The target is a metal-binding protein from Alphaproteobacteria.

Target sequence: MTAPPITLHVCLGCRAAGDDDADRAGSRLHAALADRLAGRSDIRLSGVDCLSVCKRPVTVALAAPDKWTYVAADAADPDEVAAAAALYASSDDGRVPWRDRPPLLKSGLVACIPPQPETRR

Starting binder sequence: SDWYKAAGAVLKLMGKNVVVVPEGEEATVNGKTYKGPAVIVVTDPDNLKKAEVLAVYRPDDMPPD

This is the structural model for those sequences.
């Protein structure tokens, strides 16, 4: 095992329409992802309090050393998010070819951040 | 609008020193002014007069296909 795991960050505080403080869309998504990702050593699940993106819940991020970092919104389907994370984990630089991207990484994509350092070479 | 905040938050989670510049605002680093929305990676977040800018990120950037 030569590569570090990627990290999938989920905004725990994100609320969908109709949510109350005790039952938030972000927390539900995080719990569902914990179940979907159980047993994987290549993807680490992280919950964060707030990513300050309240209009398009739920906000997630994919990050890893030496890979592009993606921030996406409108994350609602845990199966779609898990699939996106798996594609990201399998990509050497974190980029996923456009035709392979689920909607999360197309219409949901809000930011992409180049790796630093870019390369070791 | 809120995407620069998310980018800033994620960069901080990755250990970067960042200045988050909201839409409609400006920040000055080492005498140079940057208009938001942007996230600015700097060498020293506690002394912006002397800090160097390592990168400027904007939420409109998309990876190539």
């Amino acid at each position: 095992m030569t590569a570090p795991p990627i990290t999938l960050h989920v905004c725990l505080g994100c609320r969908a329409a109709g949510d109350d403080d005790a039952d938030r869309a972000g927390s539900r998504l995080h719990a569902a992802l914990a179940d979907r990702l159980a047993g994987r050593s290549d993807i680490r699940l992280s919950g964060v309090d707030c990513l300050s993106v309240c209009k398009r819940p739920v906000t997630v991020a994919l990050a890893a050393p030496d890979k592009w970092t993606y921030v996406a919104a409108d994350a609602a389907d845990p199966d779609e998010v898990a699939a996106a994370a798996a594609l990201y984990a399998s990509s050497d630089d974190g980029r996923v070819p456009w035709r392979d991207r689920p909607p999360l990484l197309k219409s949901g994509l809000v930011a992409c951040i180049p790796p630093q350092p870019e390369t070791r070479r | 609008s809120d995407w620069y905040k998310a980018a800033g938050a994620v960069l901080k989670l990755m250990g970067k020193n960042v200045v988050v510049v909201p839409e409609g605002e400006e920040a000055t680093v080492n005498g140079k002014t940057y208009k938001g929305p942007a996230v600015i990676v700097v060498t020293d977040p506690d002394n912006l007069k002397k800090a160097e800018v390592l990168a400027v990120y904007r939420p409109d950037d998309m990876p190539p296909d």

All structures and binding changes here are computed from modelled interfaces, not measured.

Gain, loss or no change in predicted binding from the binder mutation Asp65→Tyr?

Prediction: No real change, so the starting binder remains the working design. At the binder's C-terminus, Asp65 only grazes target Trp98. Tyr65 makes a backbone hydrogen bond to target Arg101, which needs no aromatic ring. Meanwhile, binder Met14 and Pro64 lose their packing against target Ala63 and Arg95, respectively, which may cancel any benefit.

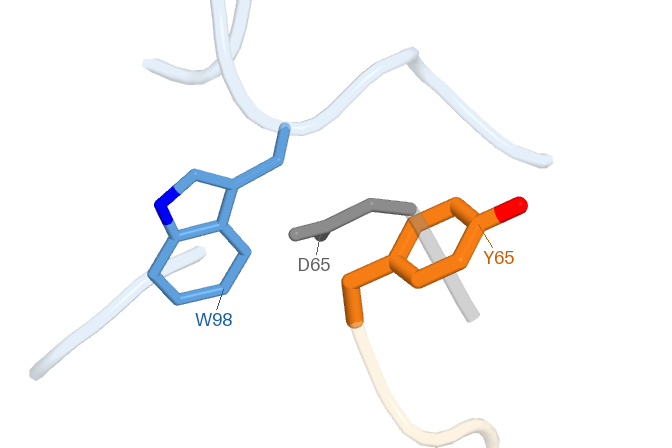
Asp65→Tyr beside target Trp98, with the old side chain gray, the new one orange and the target in blue. Only one of the repeated predictions is pictured each time, with dashes for its possible hydrogen bonds; the description keeps to bonds found in a majority of the models.

Does Leu13→Ala reduce the binder's modelled hold on the target?

Prediction: No, the hold is about the same, and Leu13 stays. This first-helix leucine rests against target His9 and Val48, which the short alanine hardly reaches. The binder shifts, and its tail trades contacts: Met62 and Asp65 gain packing as Pro63 and Pro64 lose some. The rearrangement may make up for the missing leucine.

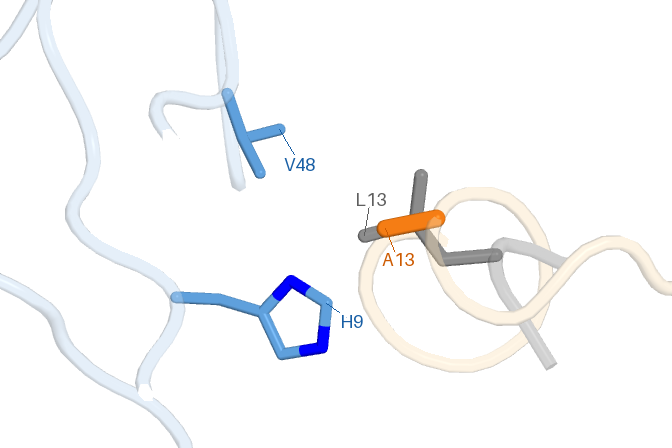
Leu13→Ala with target His9 and Val48.

Is the Asp61→Glu mutant expected to bind worse than the working design?

Prediction: No, they are comparable, and the mutation is not kept. Asp61, in the binder's second helix, just brushes target Cys112. Glutamate carries the same charge on a longer arm and finds no lasting contact, so little is at stake.

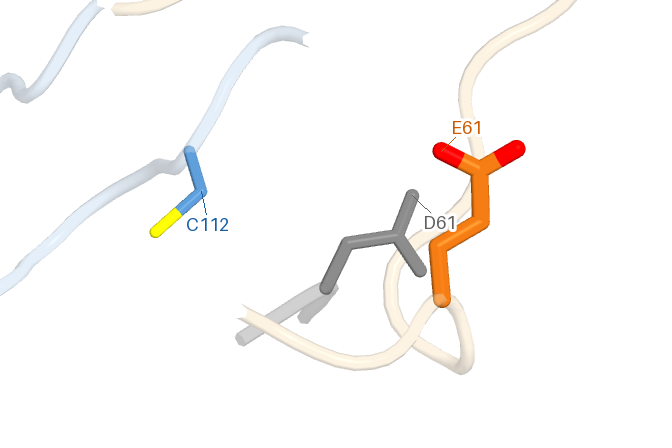
Asp61→Glu near target Cys112.

Consider Lys5→Tyr. Does it raise, lower or preserve computed binding?

Prediction: It roughly preserves it, so Lys5 stays. The first-helix lysine lies against target Ser52, while the stiffer tyrosine scarcely meets it. Binder Lys16 and Pro64 gain hydrogen bonds to target Gln116 and Arg101, but the two tail prolines give up some packing. The exchange appears to be even.

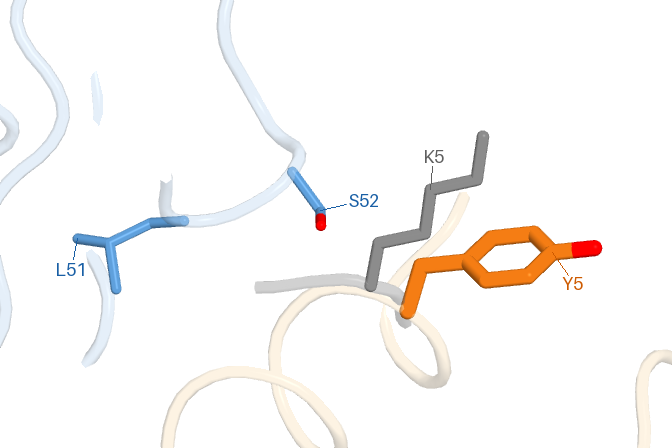
Lys5→Tyr with target Leu51 and Ser52.

Is the interaction with the target likely to be reinforced by Pro63→Lys?

Prediction: Yes, likely reinforced, and this mutant becomes the working design. In the second helix, Pro63 sits against target Tyr70, Arg95 and Cys112, whereas lysine only skims Cys112. The gains come next door. Binder Met62 forms a backbone-to-backbone hydrogen bond with target Cys112 and packs against target Ile113, and binder Pro64 moves from target Arg95 to Leu109. Proline restricts the backbone, so removing it may let the tail settle along this target strand.

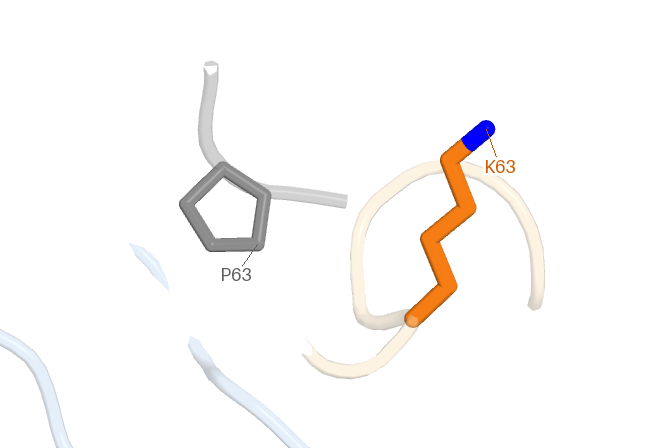
Pro63→Lys, with the old binder laid onto the new pose and no target residue close enough to draw.

Does the model give a gain, a loss or no change for Pro45→Ala?

Prediction: A gain, and Ala45 joins the working design. Neither residue makes a steady contact with the target from this binder loop, so the contacts do not explain the result.

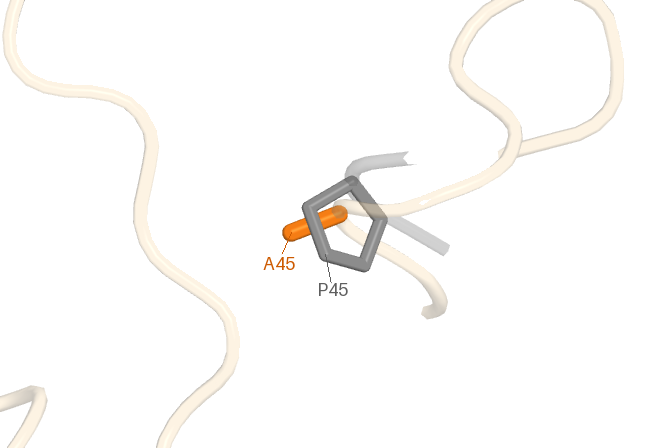
Pro45→Ala, with no target residue near enough to show.

Would Ala55→Val loosen the predicted grip on the target?

Prediction: Yes, greatly, and Ala55 is retained. On the binder's fifth strand, alanine lightly touches target Gln116, while the branched valine presses against target Pro117. The binder shifts: its Trp3 leaves target Val53 and Ala73, and its Val10 swaps target Thr69 for Val71. The extra bulk seems to buy one local contact at the cost of unseating the first helix.

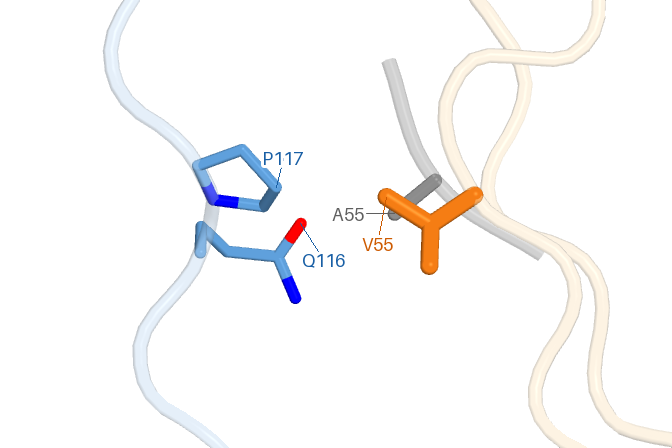
Ala55→Val beside target Gln116 and Pro117.

Is the Tyr57→Arg mutant worse at binding in the model than the working design?

Prediction: Yes, far worse, so it is dropped. Also on the fifth strand, Tyr57 lies against target Ile113 and Gln116 and hydrogen-bonds to the latter. Arginine makes only glancing contact with target Val110, Ala111 and Cys112. The pose moves, and binder Trp3 again loses target Val53 and Ala73. A flexible, charged chain is probably a poor substitute for a ring that offers both a nonpolar face and a hydroxyl.

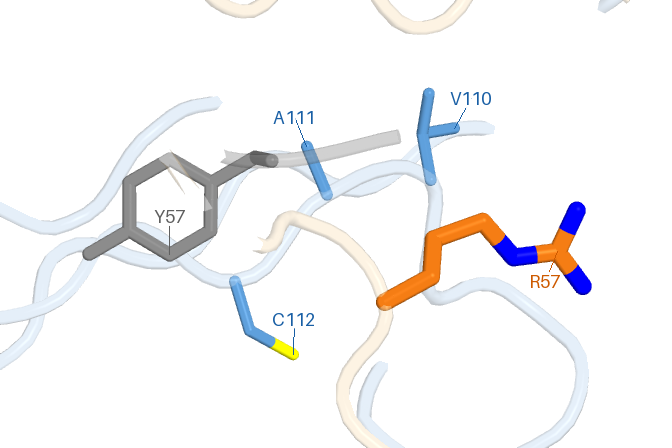
Tyr57→Arg with target Val110, Ala111 and Cys112, the old binder overlaid on the new pose.

Take Ser1→Leu. Does predicted binding rise, fall or hold?

Prediction: It falls sharply, and Ser1 stays. At the binder's N-terminus, serine brushes target Lys55, and leucine does no more than brush target Val53 and Arg56. Nearby, binder Trp3 loses its packing against target Val53 and Ala73. Leucine may disturb the start of the helix, which serine is well suited to cap.

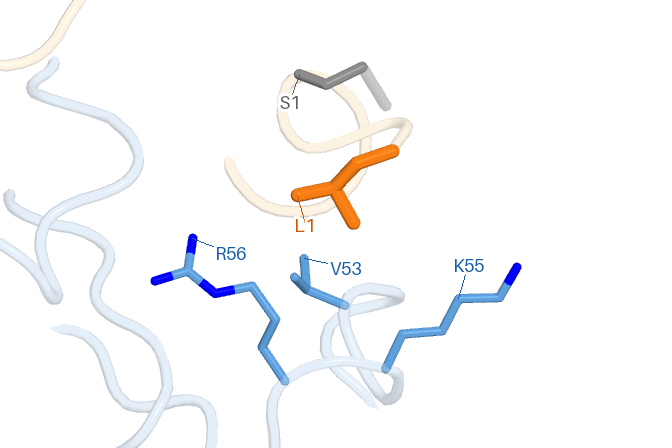
Ser1→Leu with target Val53, Lys55 and Arg56.

Is Thr43→Asp likely to strengthen the interaction?

Prediction: Yes, and Asp43 is carried forward. This binder loop position has no lasting target contact before or after. Binder Leu11 gains packing against target Gln116, but how the added negative charge would bring that about is unclear.

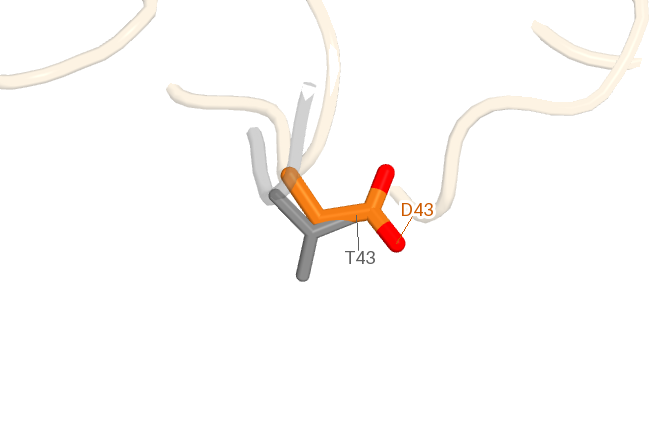
Thr43→Asp, with no target residue within drawing range.

Gain, loss or no change in computed binding from Met62→Phe?

Prediction: A gain, making this the working design. Both second-helix residues hold the backbone hydrogen bond with target Cys112 and pack against target Ile113. Binder Val10 now reaches that isoleucine too, and binder Met14 adds a backbone hydrogen bond to target Thr119, although Val10, Tyr57 and Asp65 of the binder each give up a contact. A rigid, flat ring may organize the nonpolar cluster around target Ile113 better than flexible methionine.

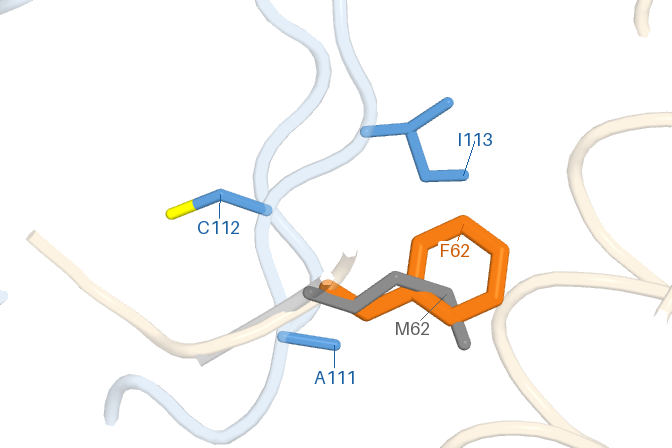
Met62→Phe against target Ala111, Cys112 and Ile113.

Does Leu11→Glu reduce how well the binder is expected to hold on?

Prediction: Yes, drastically, and the mutation is discarded. From the first helix, Leu11 covers target Ile113 and Gln116. With glutamate, the model finds no reliable bound arrangement. Burying a charge against an isoleucine is costly, which is a plausible cause.

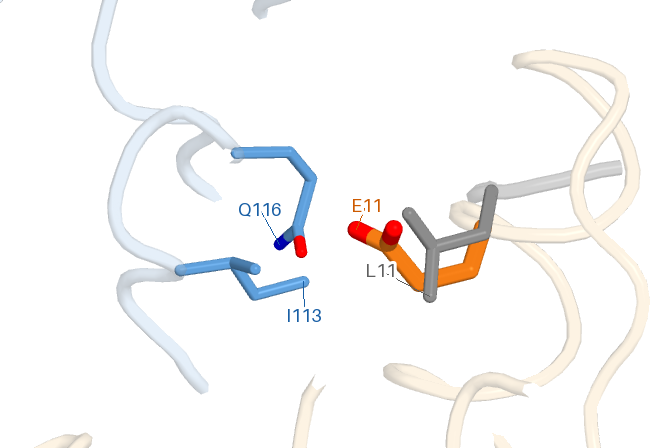
Leu11→Glu with target Ile113 and Gln116.

Is the Phe62→Trp mutant a poorer predicted binder than the working design?

Prediction: Yes, much poorer, so Phe62 stays. Tryptophan keeps the backbone bond to target Cys112 and the packing against target Ile113, and adds packing against Cys112. Yet binder Trp3 comes away from target Val53, Lys55 and Arg56. With phenylalanine ahead of both methionine and tryptophan, the site seems to welcome a ring only up to a certain size.

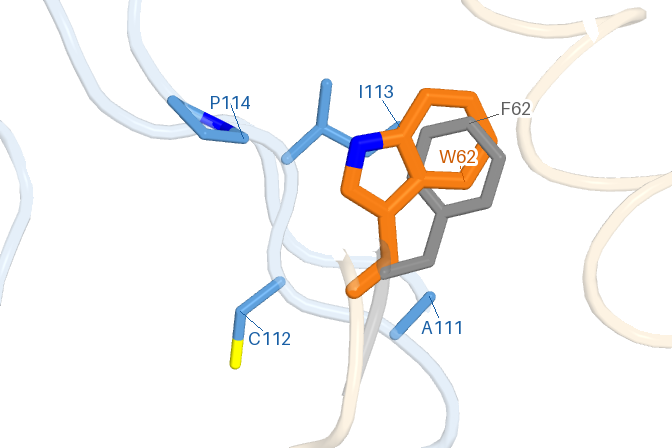
Phe62→Trp with target Ala111, Cys112, Ile113 and Pro114.

Consider Lys63→Phe. Does it raise, lower or preserve modelled binding?

Prediction: It lowers it a great deal, and Lys63 is kept. The lysine hardly meets target Cys112, while phenylalanine settles on target Val110. The first helix gains one contact but loses others: binder Trp3, Ala6 and Met14 part from target Lys55, Val53 and Gln116, respectively. Both proline and phenylalanine pack more than lysine here and fare worse, suggesting that this side chain is best left out of the interface.

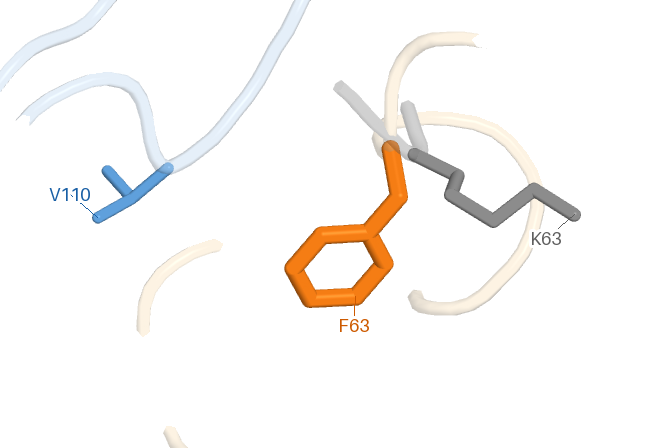
Lys63→Phe beside target Val110.

Is Asp61→Asn likely to reinforce the interaction?

Prediction: No, it is likely left as is, and Asp61 remains. Either side chain only skims target Cys112 and Pro114. Since neither lengthening the acid nor removing its charge matters much, this position appears to tolerate polar substitutions.

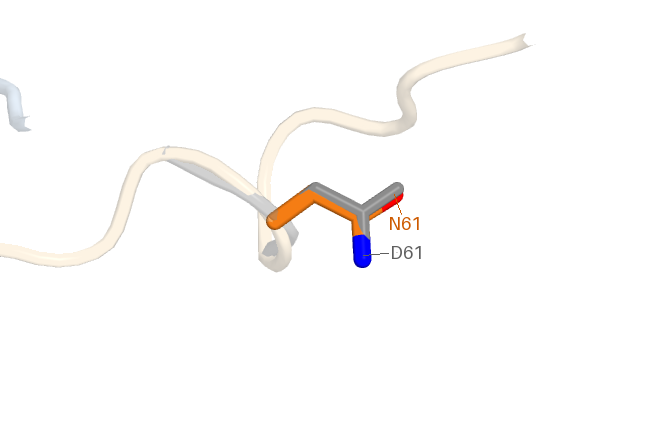
Asp61→Asn, with no target residue close enough to appear.

Does Leu11→Tyr bring a predicted gain, a loss or no change?

Prediction: A large loss, so Leu11 stays. Tyrosine retains leucine's contacts with target Ile113 and Gln116, and binder Phe62 picks up target Pro114. However, binder Trp3 separates from target Val53, Lys55 and Arg56. The larger ring may wedge the helix away. Taken with the glutamate mutant, this points to a need for a medium-sized nonpolar side chain.

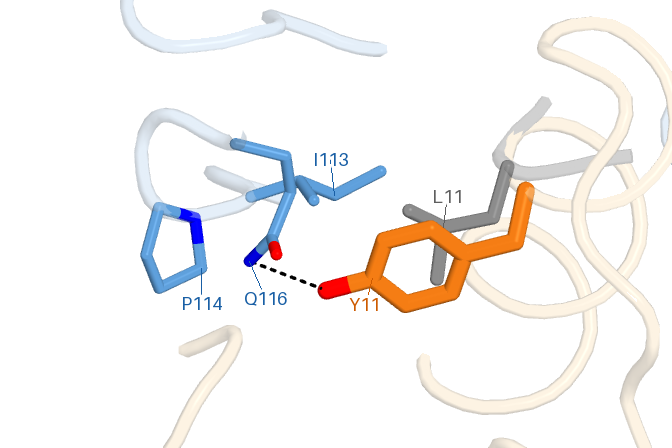
Leu11→Tyr with target Ile113, Pro114 and Gln116.

Would Ala7→Lys weaken the computed hold on the target?

Prediction: Yes, severely, and Ala7 is retained. This first-helix alanine sits directly against target Ile113, and with lysine no convincing bound pose emerges. There is probably neither room for a long side chain nor a partner for its charge.

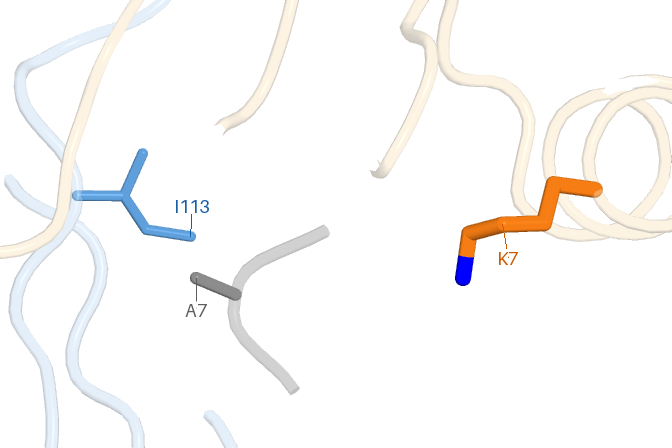
Ala7→Lys near target Ile113, with the mutant laid onto the earlier design's pose.

Is the Pro64→Asp mutant expected to be worse at binding than the working design?

Prediction: Yes, worse, and it is set aside. In the binder's tail, Pro64 rests on target Leu109 and Val110. Aspartate instead forms a salt bridge with target Arg101 and packs against target Cys112. Other contacts reshuffle: among them, binder Val10 loses target Ile113, and binder Met14 loses target Gln116 and its hydrogen bond to Thr119. The salt bridge apparently fails to repay these losses.

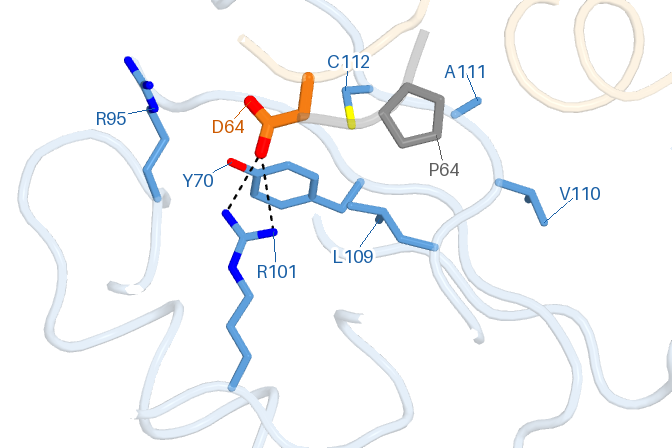
Pro64→Asp among target Tyr70, Arg95, Arg101 and Leu109 through Cys112.

Take Pro64→Ser. Does predicted binding rise, fall or hold?

Prediction: It rises, and Ser64 enters the working design. Serine gives up proline's packing against target Leu109 and Val110 and only grazes target Trp68 and Cys112. Binder Met14, Phe62 and Asp65 gain packing against target Thr69, Ala111 and Trp68, respectively. The first two gains also arise with aspartate, so they cannot be the whole explanation. A small, neutral residue may free the tail without competing with binder Asp65 for target Arg101.

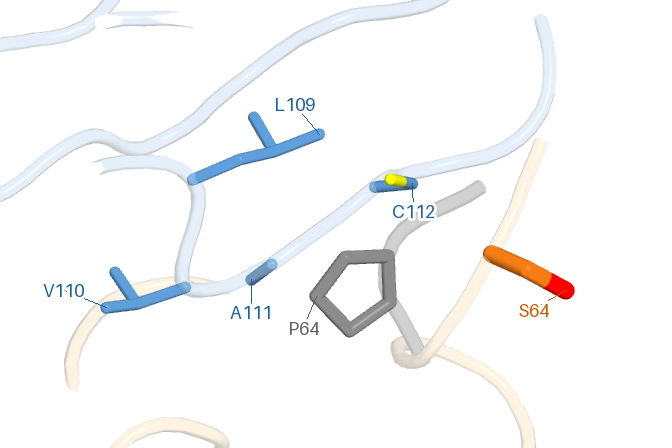
Pro64→Ser with target Leu109, Val110, Ala111 and Cys112.

The best design overall carries Thr43→Asp, Pro45→Ala, Met62→Phe, Pro63→Lys and Pro64→Ser. It is predicted to bind far better than the starting binder, with a confidently modelled interface.

Final binder sequence: SDWYKAAGAVLKLMGKNVVVVPEGEEATVNGKTYKGPAVIVVDDADNLKKAEVLAVYRPDDFKSD

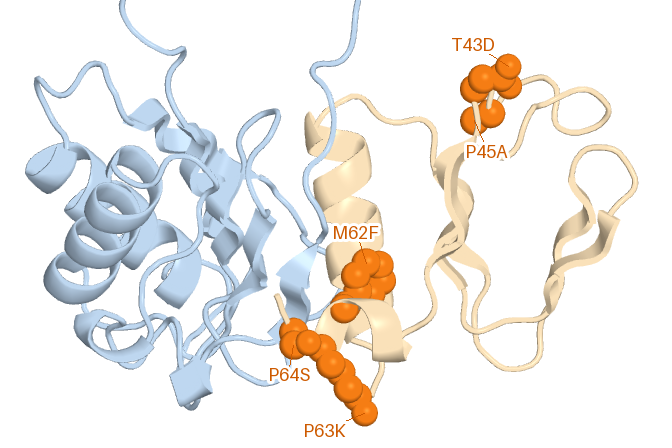
The whole final complex, with the target pale blue, the binder pale orange and side chains that differ from the start as orange spheres.

The predictions favor a binder that surrounds target Ile113 with closely fitted nonpolar side chains: tiny Ala7, medium-sized Val10 and Leu11, and the single ring of Phe62. At one end of the binder's first helix, Trp3 lies against target Val53, Arg56, Ala73 and Val110, and losing its contacts repeatedly accompanies large predicted losses. At the other end, binder Met14 packs against target Ala63, Thr69 and Gln116, while binder Lys16 hydrogen-bonds to target Pro117 and Thr119. Binder Tyr57 supplies a ring for target Pro114 and a hydrogen bond for target Gln116.

In the binder's tail, the model prefers flexible, polar Lys63 and small, neutral Ser64 to prolines. Phe62 pairs its backbone with target Cys112, and binder Asp65 hydrogen-bonds to target Tyr70 and Arg95 and forms a salt bridge with target Arg101. Binder positions 5, 13 and 61 tolerate the changes tried, while Asp43 and Ala45 are favored for reasons the contacts leave open.

The predictions argue against charge at binder positions 7, 11 and 57, an acid at 64, and added nonpolar or aromatic bulk at 1, 11, 55 and 63 or beyond phenylalanine at 62. A new local contact is seldom favored when it comes at the expense of the first helix's fit.